Engineer: The target is cysteine dioxygenase from Pseudonocardiaceae: MFAVPENTVALAAAPEVKHPARIAIEYALDRDRWRNQLRYDPAERFSVLLDRTDDHEIWLMSWLPGQSTDLHDHGSATGAFTIVSGVLTEQVMRTGDTLHLRPGQSRVFAPHYVHQVANQGADPAVSIHVYRATREMRTYP

The starting design, a 67-residue minibinder, is our first reference: MKIKKKYLPEINLEVFEVKKGDETYFIIRFPDEGEVKYYAAEISEDSLTLSEKEADSFEEILKKLFN

The two are predicted to dock like this:
Amino acid sequence: MFAVPENTVALAAAPEVKHPARIAIEYALDRDRWRNQLRYDPAERFSVLLDRTDDHEIWLMSWLPGQSTDLHDHGSATGAFTIVSGVLTEQVMRTGDTLHLRPGQSRVFAPHYVHQVANQGADPAVSIHVYRATREMRTYP
Amino acid sequence: MKIKKKYLPEINLEVFEVKKGDETYFIIRFPDEGEVKYYAAEISEDSLTLSEKEADSFEEILKKLFN
Repeated sequence: MFAVPENTVALAAAPEVKHPARIAIEYALDRDRWRNQLRYDPAERFSVLLDRTDDHEIWLMSWLPGQSTDLHDHGSATGAFTIVSGVLTEQVMRTGDTLHLRPGQSRVFAPHYVHQVANQGADPAVSIHVYRATREMRTYP
Repeated sequence: MKIKKKYLPEINLEVFEVKKGDETYFIIRFPDEGEVKYYAAEISEDSLTLSEKEADSFEEILKKLFN
């Protein structure tokens, strides 16, 4: 009597939660999902929730020159963001590094990762951000 | 050319470390969800950057890295 071999070809029966970075890239590439919601706000950084699922929140953000976040983390959530257009600068708290992020690049970060994101360039920037749905954020002075 | 696979538990990703001569490259493959993608990456302890260089196979991403 033989044990039934494990079916290595058909793993599709087990659901898999997509990684936030994969979702951010997919949304960035599918402009029809966000182009009509894109706005620019001179008073403050623009953000809009594109979708919320049981697993993820998906945000569209735009950044006029000079706009930034506070220094912050995302609590226990893994997150990612993808640059759609323009250039963003990321300050990384733990290392003190400054990163310059261009269209097509994505960032992926662990829980409790602390950073600040800003548009220090001359042109508007646009990014897609994805977080696990149950996130808590803390800002730092 | 040497290739090692590493796991980054804090961001739940596997990374391929590729050494060619004196150079080291990193490649991310996302879990199989029916469509596999490979990305060139730069790695830190608790974060990483995915470049715009992407491919549908390991061979193709290597070609983009070495060209």

Where does it sit?

Analyst: Its strand S47–L50 pairs with the target's S106–V108. Binder I11, L13 and F30 gather around target H19, with I11 also against target V108, F109 and A110. Binder E45 and D46 form salt bridges with target R94. These structures and all effects on binding are a model's plausible estimates, not measurements.

Engineer: What does mutating the binder with P31H/S47I do?

Analyst: Predicted affinity decreases. Isoleucine lacks the hydroxyl with which S47 hydrogen-bonds to target R107, and packing against target F109 and Y113 disappears as the binder shifts. H31 makes no lasting contact.

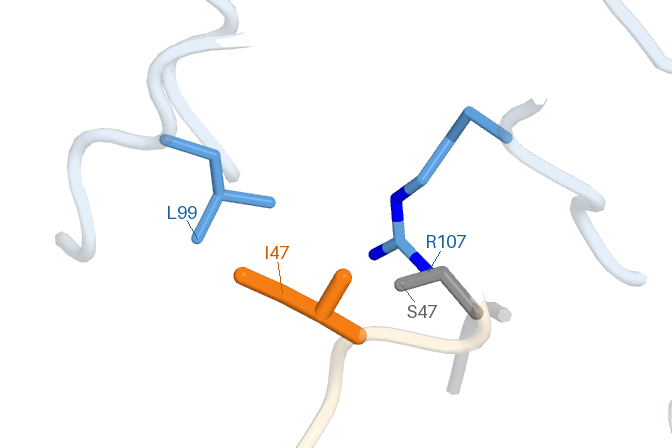
S47I near target L99 and R107, with the old binder overlaid on the new pose, the old side chain gray, the new orange and target residues blue. Dashes in these pictures mark polar contacts in a single prediction; the text follows the consensus of the predictions, so the two can differ.

Engineer: And Y39L/D46H/S47A?

Analyst: The modelled interaction gets weaker. H46 loses the salt bridge to target R94, A47 loses the hydrogen bond to target R107, and the shorter L39 only grazes target I25, where tyrosine rested.

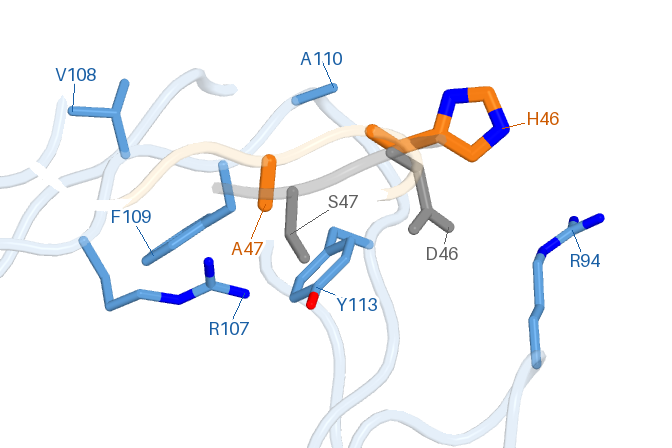
D46H/S47A with target R94, R107, F109 and Y113.

Engineer: What about L13N/F30T?

Analyst: Predicted affinity falls sharply, and the binder has no reliable placement. L13 and F30 cover target H19, with F30 also reaching target A21 and R22. Small polar replacements probably undo that packing.

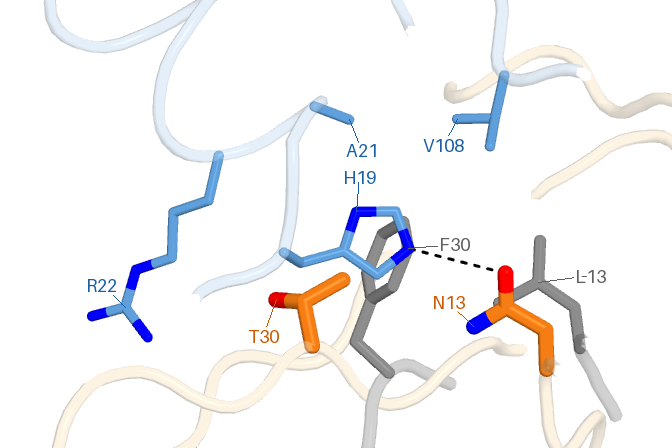
L13N/F30T with target H19, A21, R22 and V108.

Engineer: How does E33Y/T49W fare?

Analyst: It underperforms badly in silico, leaving the pose uncertain. In the reference, E33 touches target K18 and T49 hydrogen-bonds to target R107. Tryptophan may be too bulky for that stretch of paired strand.

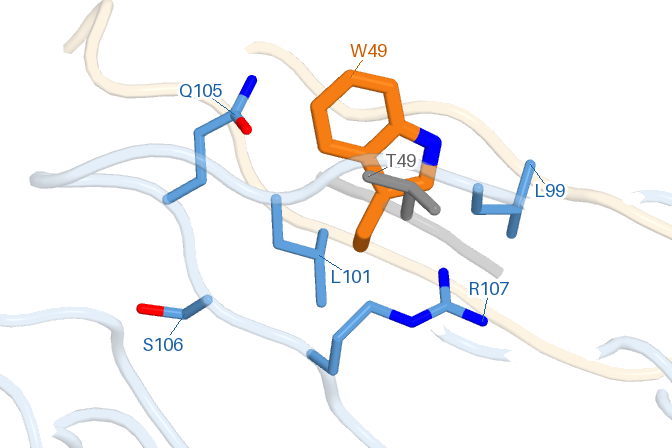
T49W with target Q105, S106 and R107.

Engineer: And D32N/S47D?

Analyst: This mutant is expected to be a much weaker binder, with no dependable pose. D32 has no stable contact to lose. Aspartate at 47 might seem suited to target R107, but placing a charge against target F109 and Y113 may be costly.

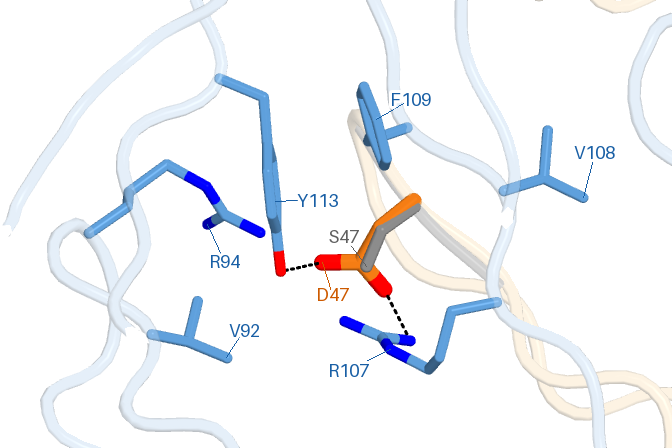
S47D with target R94, R107, F109 and Y113.

Engineer: What happens with F30Y/E35K/K37R?

Analyst: It is predicted to bind more weakly. Y30 keeps target H19 and R22 but loses target A21. Positions 35 and 37 stop brushing target R22, which may repel the added positive charge.

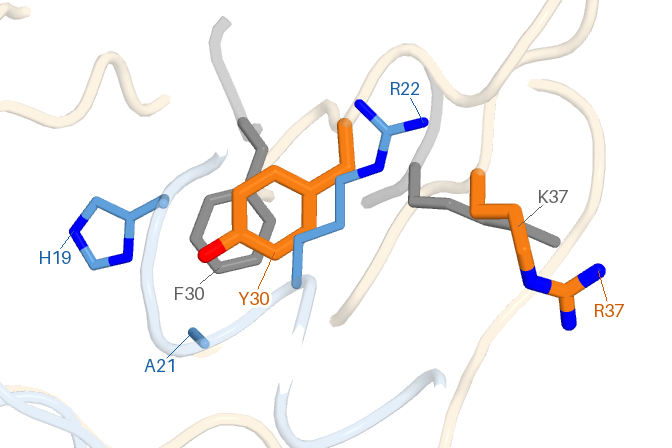
F30Y/K37R with target H19, A21 and R22.

Engineer: And I11Y/L48Y?

Analyst: Predicted affinity drops. Y11 retains isoleucine's contacts, while Y48 keeps its backbone hydrogen bonds but no longer nestles against target V108. The binder shifts, perhaps to accommodate the rings.

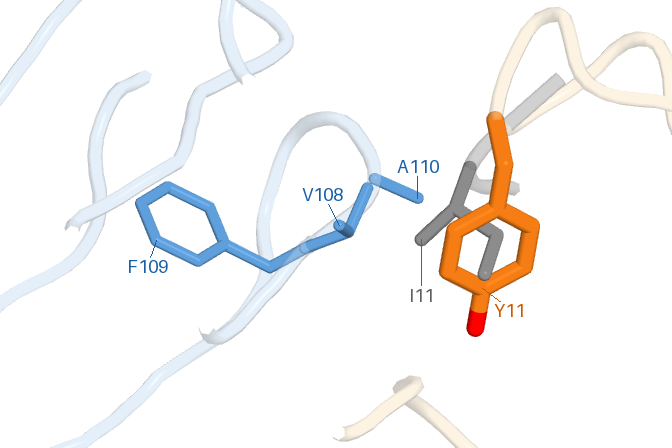
I11Y with target V108, F109 and A110.

Engineer: What about K37Q/E45D/T49W?

Analyst: The modelled interaction gets far weaker, and the pose is unresolved. Shortening E45 may strain its salt bridge to target R94. T49W again removes the hydroxyl available to target R107, making it a suspect, though never an isolated one.

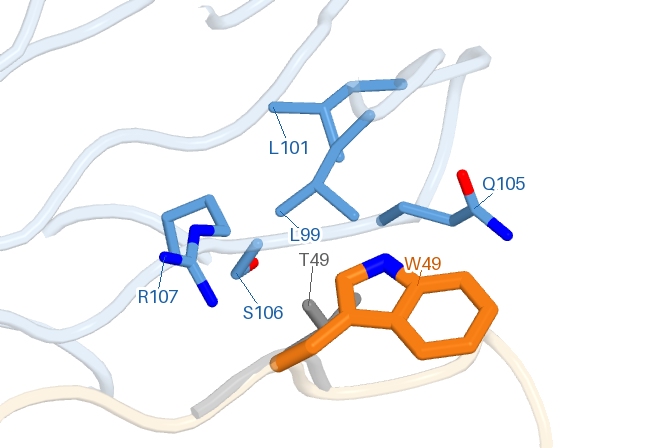
T49W with target L99, L101, Q105 and R107.

Engineer: How about F30H/L48R?

Analyst: It is predicted to bind much more weakly and cannot be placed with confidence. F30 lies against target H19 and A21, and L48 against target V108. Polar or charged replacements probably suit these patches poorly.

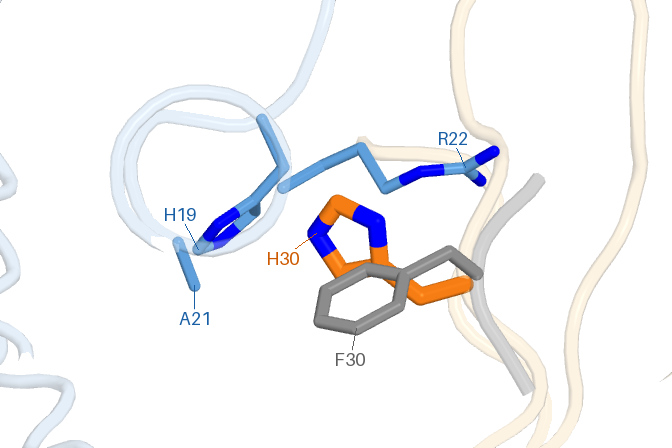
F30H, overlaid on the earlier pose, with target H19, A21 and R22.

Engineer: And I11F/R29E/S51Y?

Analyst: Predicted affinity increases greatly, and this becomes the reference. F11 keeps the backbone hydrogen bond to target H19 and may fill the surface at target V108, F109 and A110 better. E29 has no lasting contact, and Y51 only skims target G104 and Q105. The binder shifts, forming salt bridges from D32 to target K18 and E54 to target R22, while S47 and T49 lose some packing. No single mutation can take the credit.

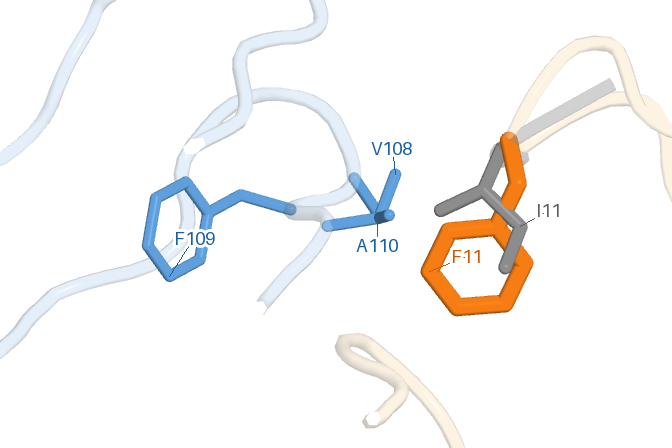
I11F with target V108, F109 and A110.

Engineer: What does P31V/S44D do?

Analyst: It outperforms the reference in silico and replaces it. Neither position had a stable contact; now V31 grazes target P15 and D44 grazes target R94, a plausible charge match. Binder E35 gains a salt bridge to target R22, though near the like charge of target E26, while the bridges just gained by D32 and E54 disappear. These exchanges do not clearly explain the gain.

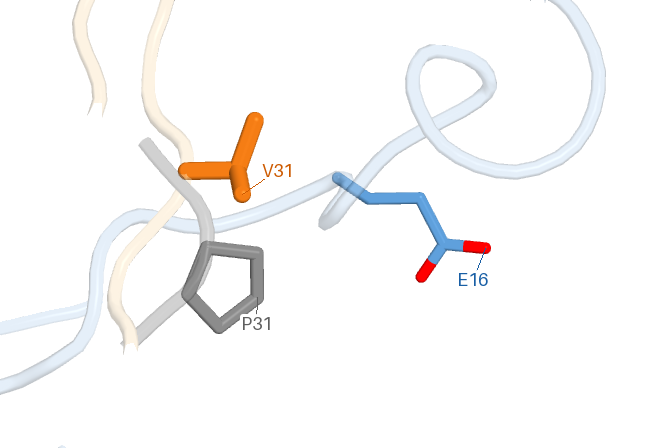
P31V with target E16.

Engineer: And Y39F/D46E/L48F?

Analyst: Predicted affinity decreases steeply. F39 still meets target I25 but lacks the hydroxyl that Y39 now uses to bond with target R22. E46 and F48 preserve their predecessors' contacts, so the size of the loss is only partly explained.

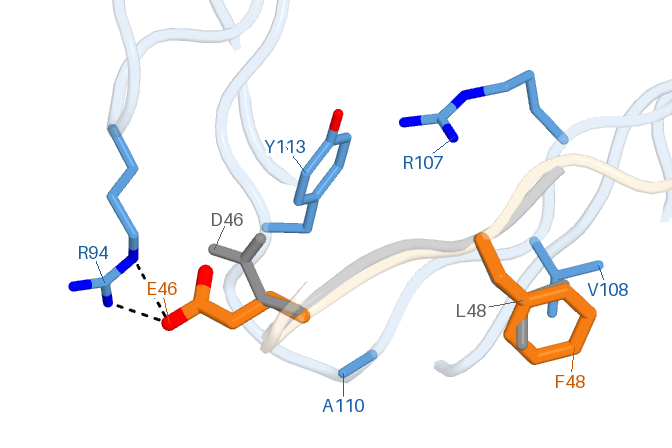
D46E/L48F with target R94, V108 and Y113.

Engineer: How does F30N/E45S fare?

Analyst: It is expected to be a weaker binder. N30 trades aromatic packing against target H19, A21 and R22 for a hydrogen bond to that arginine. S45 reduces the salt bridge with target R94 to a hydrogen bond. The new bonds apparently do not compensate.

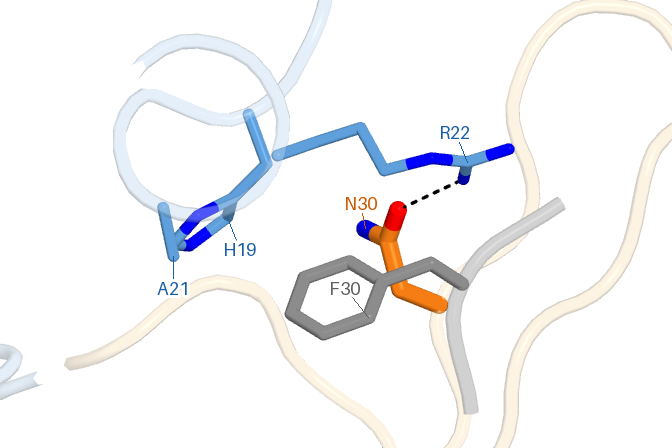
F30N with target H19, A21 and R22.

Engineer: What about V31L/L48H/F58L?

Analyst: This mutant underperforms in silico. H48 maintains strand pairing but loses side-chain contact with target V108, and L50 loses its packing against target S106. L31 remains peripheral, and position 58 stays off the interface.

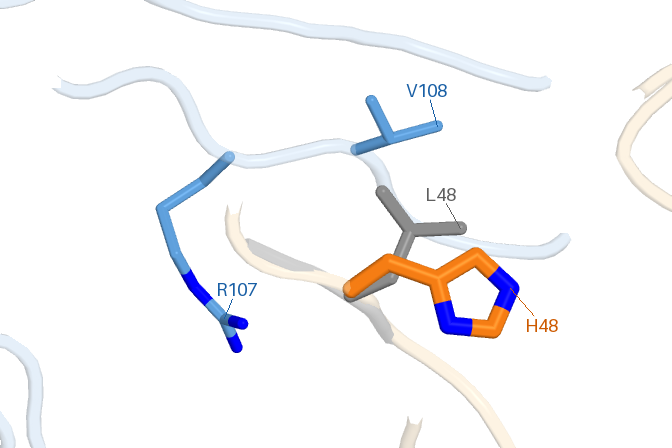
L48H with target R107 and V108.

Engineer: And E45W/Y51H/E52T?

Analyst: The modelled interaction weakens greatly, with no trustworthy pose. Tryptophan cannot replace the charge pairing of E45 with target R94. In the reference, Y51 leans on target Q105 and E52 hydrogen-bonds to it, so both ends of the binder strand may lose support.

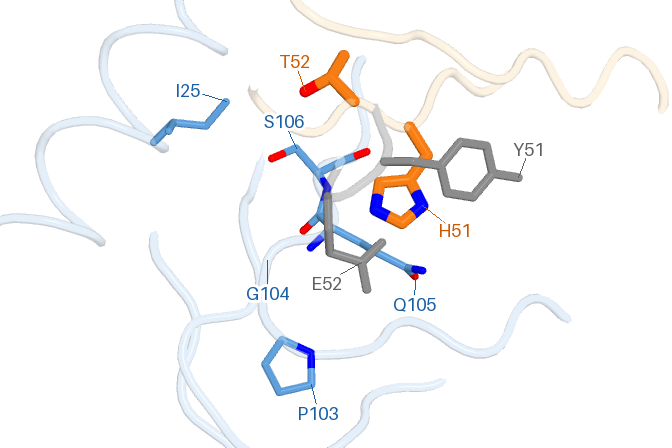
Y51H/E52T, overlaid on the earlier pose, with target G104 and Q105.

Engineer: What happens with F11Y/L13V/E52L?

Analyst: It is predicted to bind far more weakly. Y11 and V13 keep their partners, but L52 loses the hydrogen bond to target Q105. Binder D32 also loses a salt bridge to target R22, and D46 its backbone bond to target A110, suggesting a broadly poorer fit.

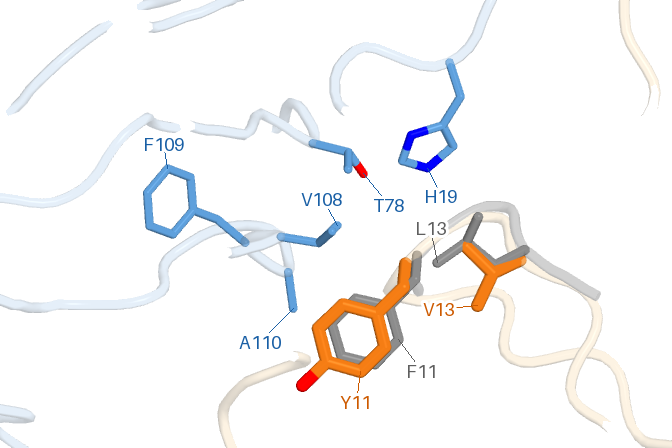
F11Y/L13V with target H19, T78, V108 and F109.

Engineer: And I3W/L48W?

Analyst: It underperforms heavily in silico. Position 3 has no stable target contact either way. W48 keeps its backbone bonds but loses packing against target V108 as the binder moves, suggesting that the large ring fits less well than leucine.

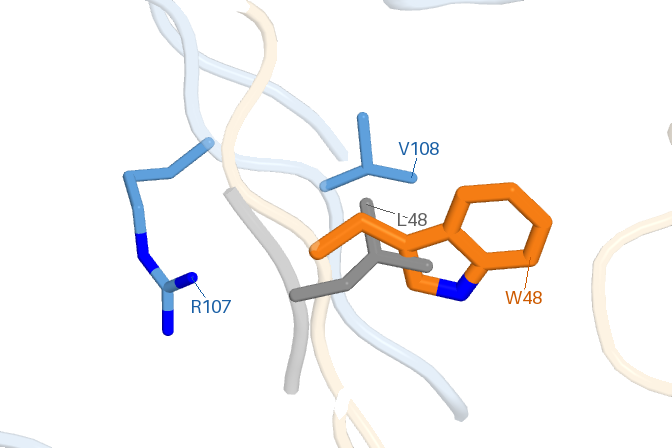
L48W with target R107 and V108.

Engineer: How about K5Y/L48D/L50N?

Analyst: Predicted affinity plunges, and no convincing pose emerges. K5 lies off the interface, whereas L48 and L50 both cover target V108 in the reference. Polar replacements probably strip the paired strands of hydrophobic support.

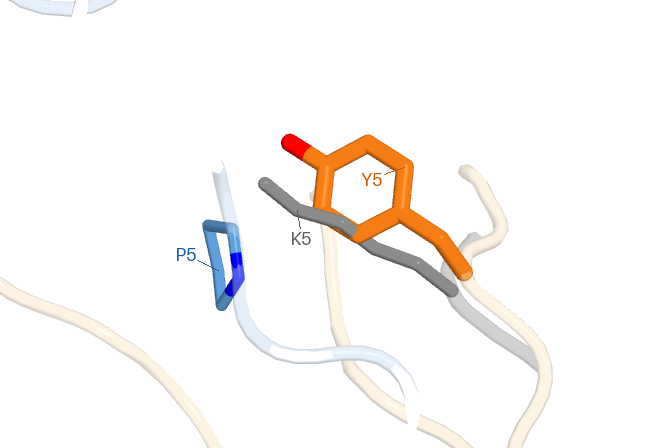
K5Y, overlaid on the earlier pose, with target P5.

Engineer: And F16L/S47M?

Analyst: It is expected to be a far weaker binder. M47 touches target V92, R107 and Y113, but the hydrogen bonds to target R107 from serine and from the L48 backbone both vanish. Position 16 stays off the interface, though it could affect the binder's fold.

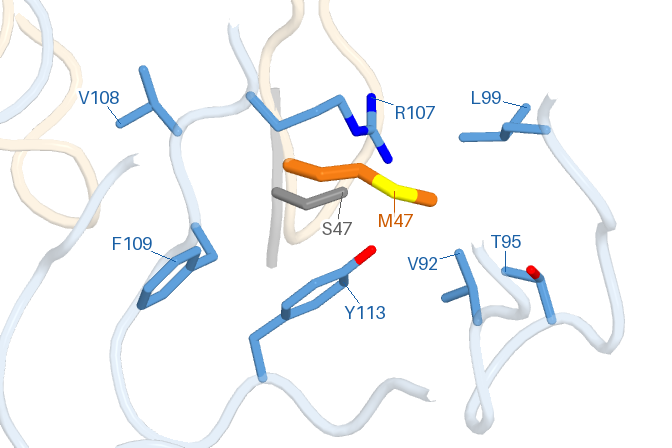
S47M with target V92, R107 and Y113.

Engineer: Which design comes out best overall?

Analyst: The one carrying I11F/R29E/P31V/S44D/S51Y, predicted to bind much more tightly than the start, with a confidently modelled interface: MKIKKKYLPEFNLEVFEVKKGDETYFIIEFVDEGEVKYYAAEIDEDSLTLYEKEADSFEEILKKLFN

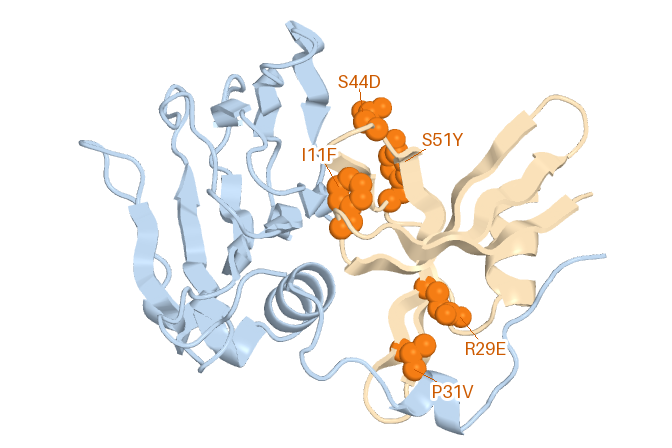
The final complex, with the target pale blue, the binder pale orange and side chains that differ from the start as orange spheres.

Engineer: What does this target want from a binder?

Analyst: The predictions favor a strand paired with target S106–V108, with leucines at binder 48 and 50 covering target V108, and small hydroxyl side chains at 47 and 49 bonding to target R107. Beside it, they favor hydrophobic F11, L13 and F30 around target H19. Acidic residues at binder 44–46 suit target R94, while binder D32, E35 and the Y39 hydroxyl engage target R22, and binder Y51 and E52 meet target Q105.

They disfavor rings or charges at binder 48, replacing serine at 47, tryptophan at 49, polar residues at 30, and removing the acids facing target R94. Every mutant combines mutations, so these preferences for individual positions remain inferences.